A tryptophan on a loop of RsfS, the bacterial ribosomal silencing factor, marks the site studied here, a largely hydrophobic patch of loops, strands and helices. The binder is a nanobody, numbered sequentially along its chain rather than by an antibody scheme.

Target: MDSKEKALKTAEFLHDKKAQDIKILELKELTIITDYFVICSAESTTQVKALAEYLQETMQQEGYKLYGIEGFSHAHWVLMDYGDVIVHIFLEETRRYYDLERLWLDAPRIQIEKITSDKSRAVYR

Starting nanobody: DVQLQESGGGLVQAGGSLRLSCAASGSILDFKILGWWRQAPGKEREFVARIFDNIATRLADSVKGRFTISIDSAENTLALQMNRLKPEDTAVYYCFANLNTDYWGQGTQVTVSS

The two are predicted to dock like this:
Amino acid sequence: MDSKEKALKTAEFLHDKKAQDIKILELKELTIITDYFVICSAESTTQVKALAEYLQETMQQEGYKLYGIEGFSHAHWVLMDYGDVIVHIFLEETRRYYDLERLWLDAPRIQIEKITSDKSRAVYR
Amino acid sequence: DVQLQESGGGLVQAGGSLRLSCAASGSILDFKILGWWRQAPGKEREFVARIFDNIATRLADSVKGRFTISIDSAENTLALQMNRLKPEDTAVYYCFANLNTDYWGQGTQVTVSS
């Protein structure tokens, strides 16, 4: 499975668990150490932890190895390292403070079409 | 153009310690990614440790609890403290930095004898 499909899968799982403002940054042409950042926001530290736990569980079920997790206990910024995809789960205020997206202005953004559980909307796609 | 210079490698007995340093041209705090990779003879270069945005650190499982990565802003260096060294840690250690593109140091040899 290529790294883009893996990045899209992580975004889908985060969306399913109600993560906010999900962005995918493509780093493939900017560095060799990873291919994608997947960045999202949560409203509380409880939600940050819930997103991280859910993603870890669903990604494990898909057979993806988690190489490292940082920041889980404090839960203002959780980093989950899946190798060619690195996931950043932020408390909203923390996301604005560090402004990681500004550091990577040159990285192309992959737009994520809104995912809905409404089957009538899915048919229109 | 960025230049990276490693120092601190050498020969050490198993169980010993070494501290590697990487000096950068320009300010070390400006890099988006800093880290250490290593390559043993006949093997692929492998991840050891990295820092994103000078804050988010990660270490490879094989070195967790023994190695520490840090930035010394006063010395303008990236450091790798290596404790409880094992013969399996024998490799050339490379400093890595990303600013606008990837930069690698020339490497420093670490040899751990039994």
């Amino acid at each position: 499975m290529d790294s883009k499909e893996k990045a899209l899968k992580t975004a889908e799982f985060l969306h399913d668990k109600k993560a906010q403002d999900i962005k995918i940054l493509e780093l493939k042409e900017l560095t060799i150490i990873t291919d994608y950042f997947v960045i999202c926001s949560a409203e509380s530290t409880t939600q940050v932890k819930a997103l991280a736990e859910y993603l870890q569980e669903t990604m494990q079920q898909e057979g993806y190895k988690l190489y490292g997790i940082e920041g889980f206990s404090h839960a203002h910024w959780v980093l989950m390292d899946y190798g060619d995809v690195i996931v950043h789960i932020f408390l909203e205020e923390t996301r604005r403070y560090y402004d990681l997206e500004r550091l990577w202005l040159d990285a192309p953004r992959i737009q994520i079409e809104k995912i809905t559980s409404d089957k009538s909307r899915a048919v229109y796609r | 153009d960025v230049q990276l210079q490693e120092s601190g490698g050498g020969l050490v007995q198993a169980g010993g310690s070494l501290r590697l340093s990487c000096a950068a041209s320009g300010s070390i705090l400006d890099f988006k990614i800093l880290g250490w990779w290593r390559q043993a003879p006949g093997k692929e270069r492998e991840f050891v440790a990295r820092i994103f945005d000078n804050i988010a650190t990660r270490l490879a499982d094989s070195v967790k609890g023994r190695f520490t990565i840090s930035i010394d802003s006063a010395e303008n260096t990236l450091a790798l403290q290596m404790n409880r060294l094992k013969p399996e840690d024998t490799a050339v250690y490379y400093c890595f930095a990303n600013l606008n593109t990837d930069y690698w140091g020339q490497g420093t040899q670490v040899t751990v004898s039994s």

Nothing here is measured in a lab: every structure and every outcome comes from computation. Each trial alters the working design, the best so far, and is compared with it. Substitutions are always in the binder. Both chains have an Ile33 and a Trp104, so watch whose is meant.

## Trial 1: Positions 50 and 57

What happens when R50M and T57D are made together in CDR2?

Prediction: The pair underperforms badly in silico, leaving no reliable binding pose. Binder Arg50 forms a salt bridge with target Asp81, which methionine cannot do. Binder Thr57 grazes target Glu70, where aspartate would bring like charges together. Either substitution could be responsible.

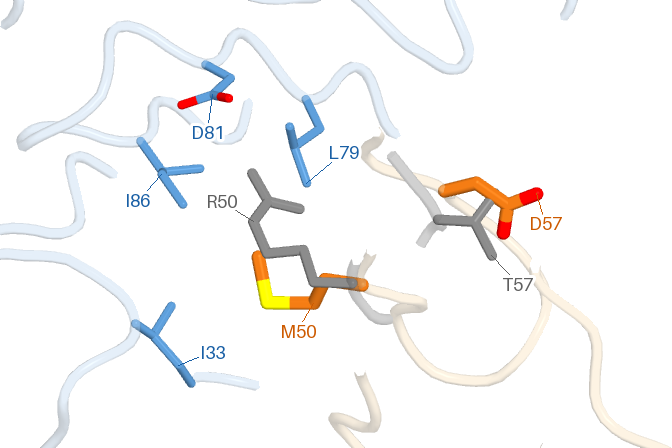
R50M and T57D with target Ile33, Leu79, Asp81 and Ile86; in all close-ups, old side chains are gray, new ones orange and target residues blue. In every panel, a dashed line is a polar contact in that particular model; some don't hold up in repeat predictions, and the text doesn't count them.

## Trial 2: Position 102

How does D102H, in CDR3, fare?

Prediction: It is expected to destabilize the complex severely, and no convincing pose emerges. Binder Asp102 rests against target Thr31 and hydrogen bonds to it and to the backbone of target Ile32. A bulkier histidine ring probably cannot reproduce the carboxylate's geometry.

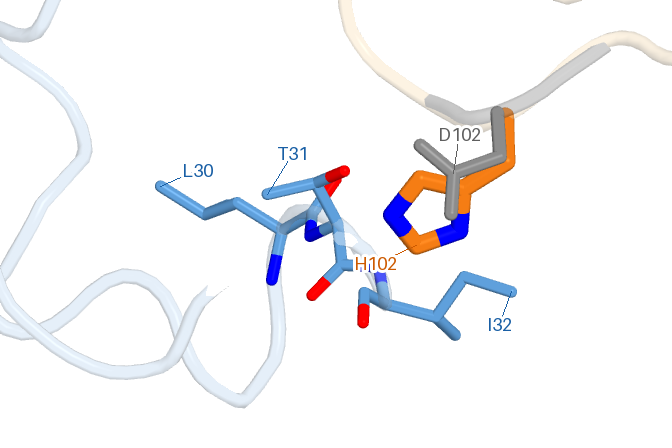
D102H, overlaid on the earlier design's pose, with target Leu30, Thr31 and Ile32.

## Trial 3: Position 32

What follows from K32L in CDR1?

Prediction: The variant falls far behind in silico, and its placement becomes uncertain. Binder Lys32 lies against target Leu103 and Trp104 and hydrogen bonds to the Leu103 backbone. Leucine offers hydrophobic surface but lacks lysine's reach and amino group, which may explain the loss.

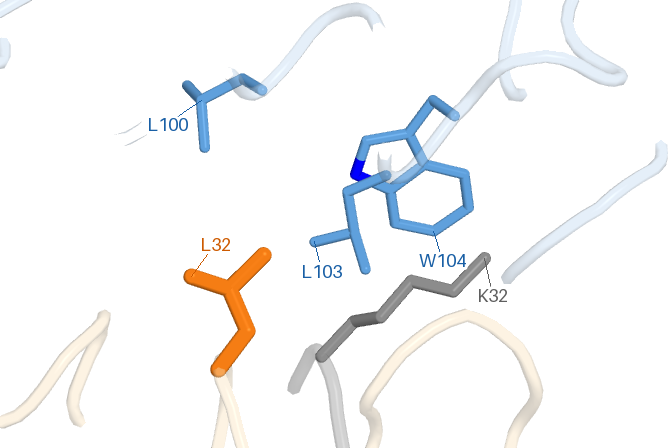
K32L with target Leu100, Leu103 and Trp104.

## Trial 4: Position 96

What does F96E do at the base of CDR3?

Prediction: Strong destabilization is predicted, with no dependable pose. Binder Phe96 presses on target Ile33. Glutamate would put a charge against that hydrocarbon side chain, probably shedding water without gaining a polar partner.

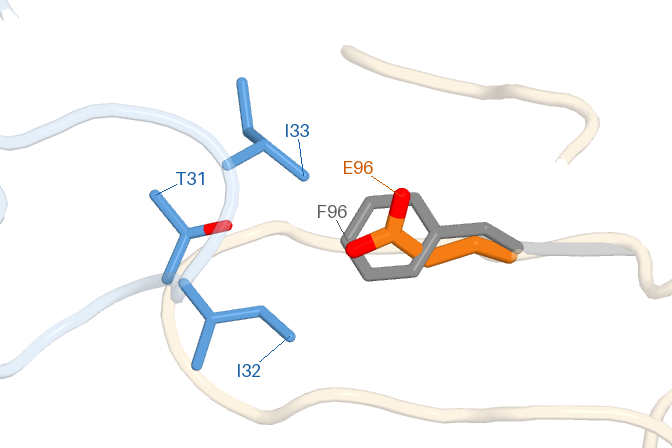
F96E, overlaid on the earlier design's pose, with target Thr31, Ile32 and Ile33.

## Trial 5: Position 53

How does D53L, in CDR2, compare?

Prediction: It outperforms the starting nanobody in silico and becomes the working design. Binder Asp53 sits against target Leu103, whereas the new leucine meets target Trp77. An uncharged side chain plausibly suits these nonpolar neighbors better. Elsewhere, binder Trp37 and Phe96 gain contact with target Ile32, and binder Lys64 hydrogen bonds to the backbone of target Tyr67.

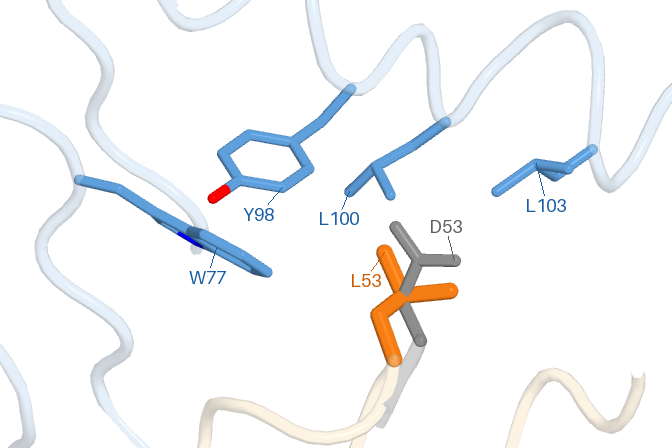
D53L with target Trp77, Tyr98, Leu100 and Leu103.

## Trial 6: Position 33

What is the effect of I33L in CDR1?

Prediction: This substitution is predicted to destabilize the complex greatly, and the binder finds no clear pose. Binder Ile33 nestles against target Ile33 and Trp104. Leucine is about as large and as hydrophobic but branches farther from the backbone, so shape seems to matter.

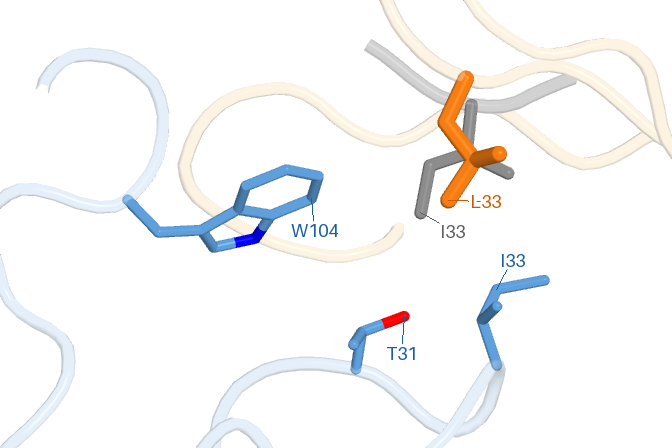
I33L with target Thr31, Ile33 and Trp104.

## Trial 7: Position 52

Where does F52W, in CDR2, leave the design?

Prediction: It underperforms by a wide margin in silico, without a trustworthy pose. Binder Phe52 sits among target Phe37, Leu79 and His88. Tryptophan is also aromatic, but its larger ring system may not fit this enclosed spot.

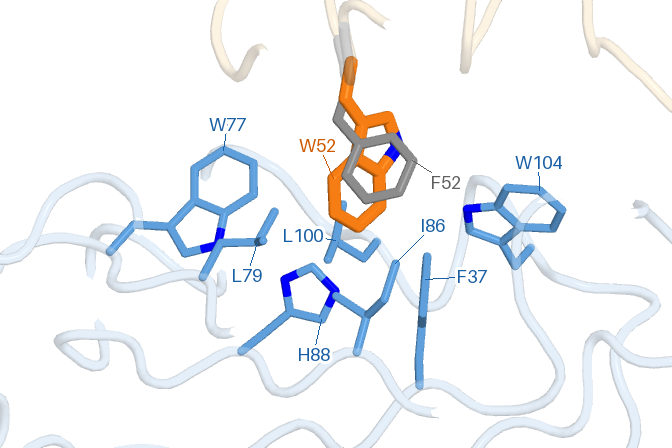
F52W with target Phe37, Trp77, Leu79, Ile86, His88, Leu100 and Trp104.

## Trial 8: Position 55

What comes of I55E in CDR2?

Prediction: The complex is predicted to be less stable. Binder Ile55 leans on target Tyr98, while glutamate only brushes the like-charged target Glu70. Binder Lys32 loses its hold on target Trp104 and the Leu103 backbone, and binder Lys64 loses its hydrogen bond. Binder Lys32, Asn54 and Ala56 newly touch target Leu100, Trp77 and Leu79, respectively, but this apparently does not compensate.

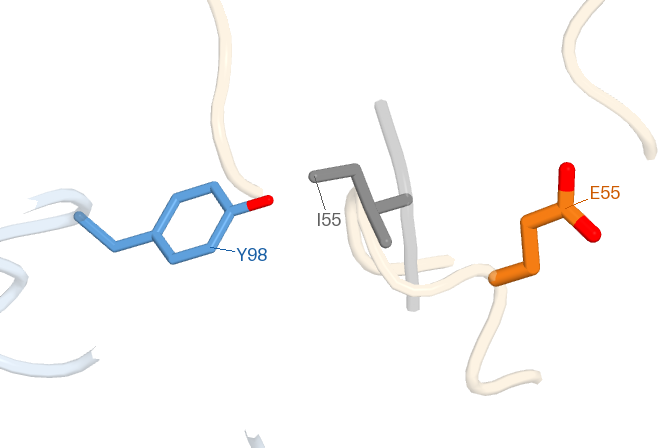
I55E with target Tyr98.

## Trial 9: Position 101

How does the design respond to T101V in CDR3?

Prediction: It performs about the same in silico and is not kept. Threonine and valine are similar in shape, and both only skim target Leu30, so the hydroxyl seems to add little. The hydrogen bond from binder Lys64 to target Tyr67 disappears without evident cost.

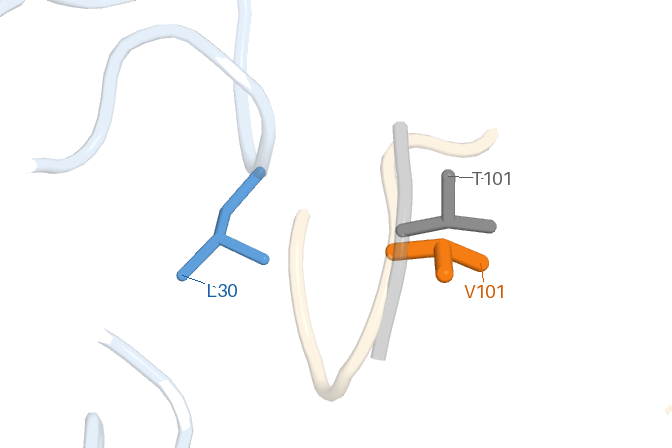
T101V with target Leu30.

## Trial 10: Position 57

What does T57N do in CDR2?

Prediction: Predicted stability is essentially unchanged, and threonine stays. Both neutral, polar side chains make only glancing contact with target Glu70, suggesting a peripheral position. This does not settle what a charged aspartate does in trial 1.

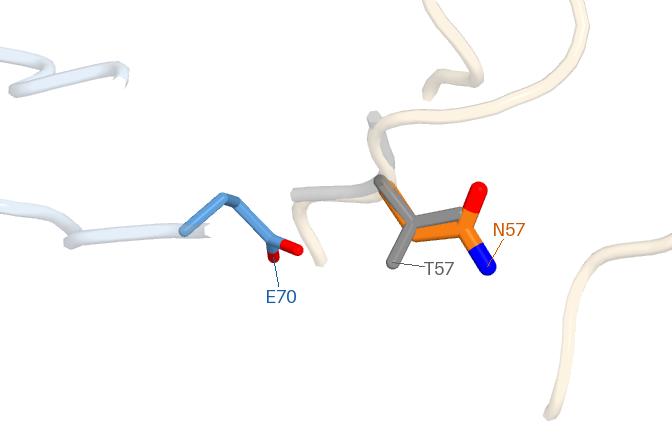
T57N with target Glu70.

## Trial 11: Position 102

How does D102H fare now that the binder carries Leu53?

Prediction: It again underperforms drastically in silico and yields no reliable pose. Binder Asp102 still hydrogen bonds to target Thr31 and the Ile32 backbone in the working design, and the improved CDR2 apparently cannot make up for replacing it.

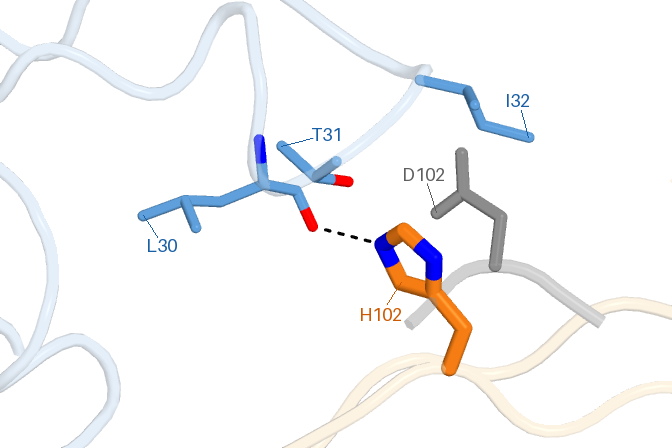
D102H with target Leu30, Thr31 and Ile32.

## Trial 12: Positions 32 and 50

What happens when K32L in CDR1 accompanies R50Y in CDR2?

Prediction: Together they are predicted to destabilize the complex sharply, leaving its arrangement unresolved. The binder gives up Lys32, which grips target Leu103 and Trp104, and Arg50, which touches target Ile33 and pairs with Asp81. K32L alone is very damaging in trial 3, so this says little about tyrosine.

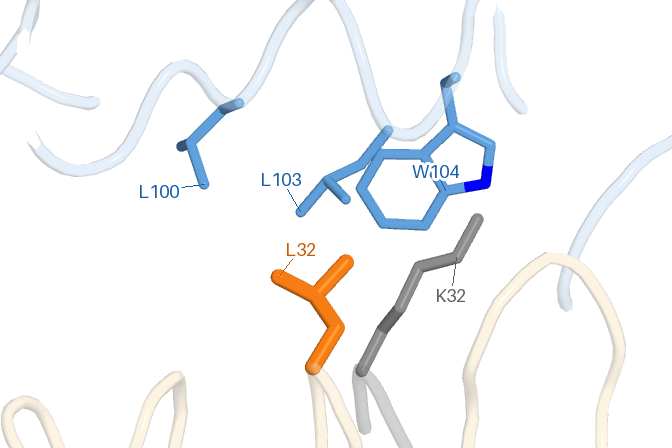
K32L with target Leu100, Leu103 and Trp104.

## Trial 13: Position 33

How does I33M, in CDR1, compare?

Prediction: It underperforms in silico, though less severely than leucine. Methionine keeps the contact with target Ile33 but loses target Trp104, while binder Ile55 gains target Trp77. The flexible chain may adapt better than leucine, yet neither seems to fill the space as isoleucine does.

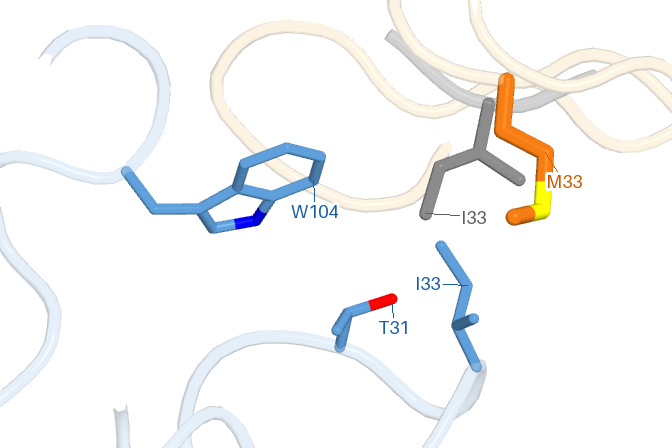
I33M with target Thr31, Ile33 and Trp104.

## Trial 14: Position 96

What follows from F96W in CDR3?

Prediction: The variant roughly ties in silico, so phenylalanine remains. Either ring covers target Ile32 and Ile33. Binder Phe47 gains contact with target Ile33 as binder Ile33 loses it. Taken with F96E, this suggests the position needs nonpolar surface but allows some latitude in size.

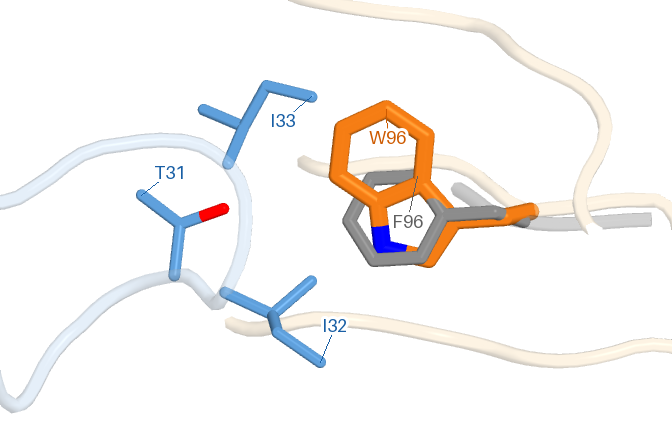
F96W with target Thr31, Ile32 and Ile33.

## Trial 15: Position 102

What is the effect of D102K in CDR3?

Prediction: A large loss of stability is predicted, and no credible pose remains. Lysine is longer and oppositely charged, and it cannot accept hydrogen bonds from target Thr31 or the Ile32 backbone. As with histidine, the likely problem is the missing compact carboxylate.

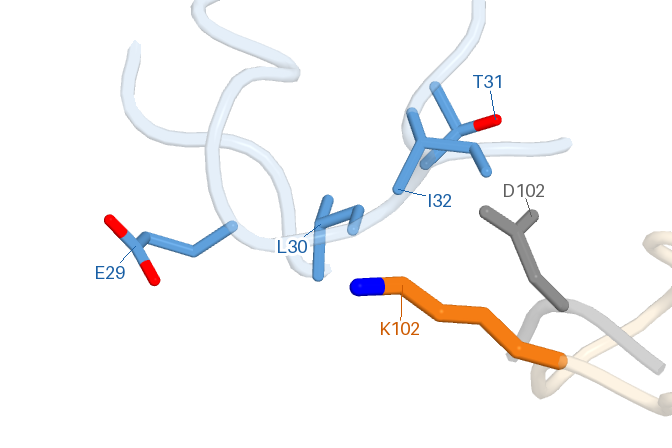
D102K with target Glu29, Leu30, Thr31 and Ile32.

## Trial 16: Position 56

What does A56H do in CDR2?

Prediction: It far outperforms the working design in silico and takes its place. Binder Ala56 scarcely reaches target Leu79. Histidine lies against target Glu70, Trp77 and Leu79 and hydrogen bonds to the Trp77 backbone, while binder Ile55 also gains Trp77. The polar ring appears to fill unused space over the target's strands.

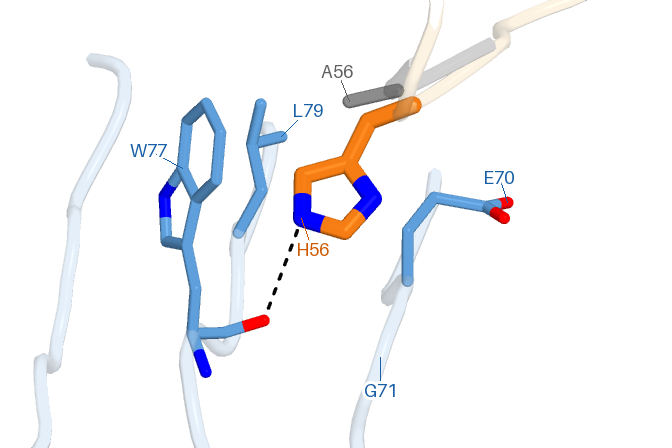
A56H with target Glu70, Gly71, Trp77 and Leu79.

## Trial 17: Positions 50 and 54

How do R50W and N54G fare together in CDR2?

Prediction: The pair is predicted to stabilize the complex and is kept. Binder Trp50 gives up arginine's salt bridge to target Asp81, retains target Ile33 and adds Leu79 and Ile86. Neither asparagine nor glycine at binder position 54 touches the target consistently. Binder Arg58 trades packing against target Tyr67 for a hydrogen bond to its backbone, and binder Phe52 loses target Leu79. Broader hydrophobic coverage may help, as may glycine's backbone freedom, but neither substitution is tested alone.

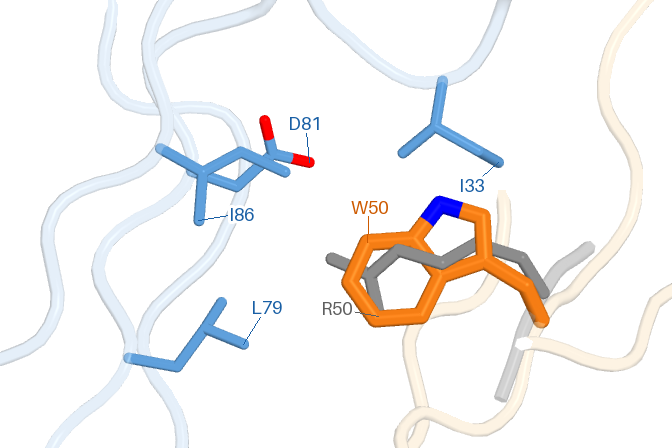
R50W with target Ile33, Leu79, Asp81 and Ile86.

## The overall best design

The best design carries R50W, D53L, N54G and A56H. It far outperforms the starting nanobody in silico, and its interface is modelled with confidence.

Final nanobody: DVQLQESGGGLVQAGGSLRLSCAASGSILDFKILGWWRQAPGKEREFVAWIFLGIHTRLADSVKGRFTISIDSAENTLALQMNRLKPEDTAVYYCFANLNTDYWGQGTQVTVSS

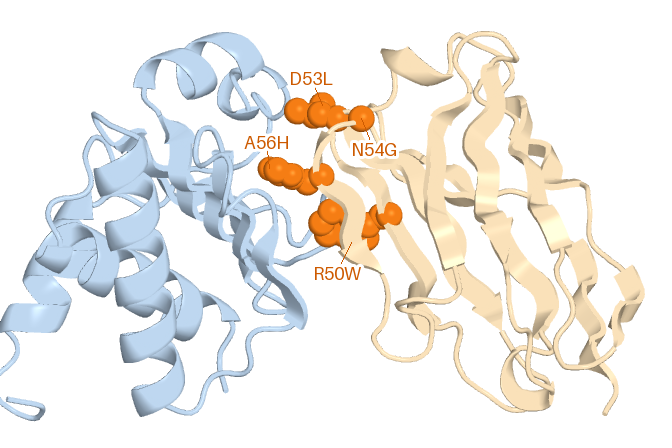
The final complex, with the target pale blue, the binder pale orange and side chains that differ from the start as orange spheres.

## What RsfS wants from a binder

The predictions favor keeping the binder's Lys32 and Ile33 against target Trp104, Phe52 in the hollow by target Phe37 and His88, and Asp102 hydrogen bonded to target Thr31 and Ile32. Binder position 96 calls for an aromatic ring, phenylalanine or tryptophan, over target Ile32 and Ile33.

The predicted gains come from CDR2. Around target Trp77, the models prefer hydrophobic side chains at binder positions 53 and 55, and a histidine at 56 that both packs and hydrogen bonds. Tryptophan at 50, accompanied by glycine at 54, suits target Ile33, Leu79 and Ile86, while binder Arg58 maintains a salt bridge to target Asp81. Binder positions 57 and 101 tolerate the conservative substitutions tried.

The predictions argue against acidic side chains at binder positions 53, 55 and 96, leucine at 32, a larger ring at 52, and histidine or lysine at 102. At 33, even similar hydrophobic residues fall short of isoleucine.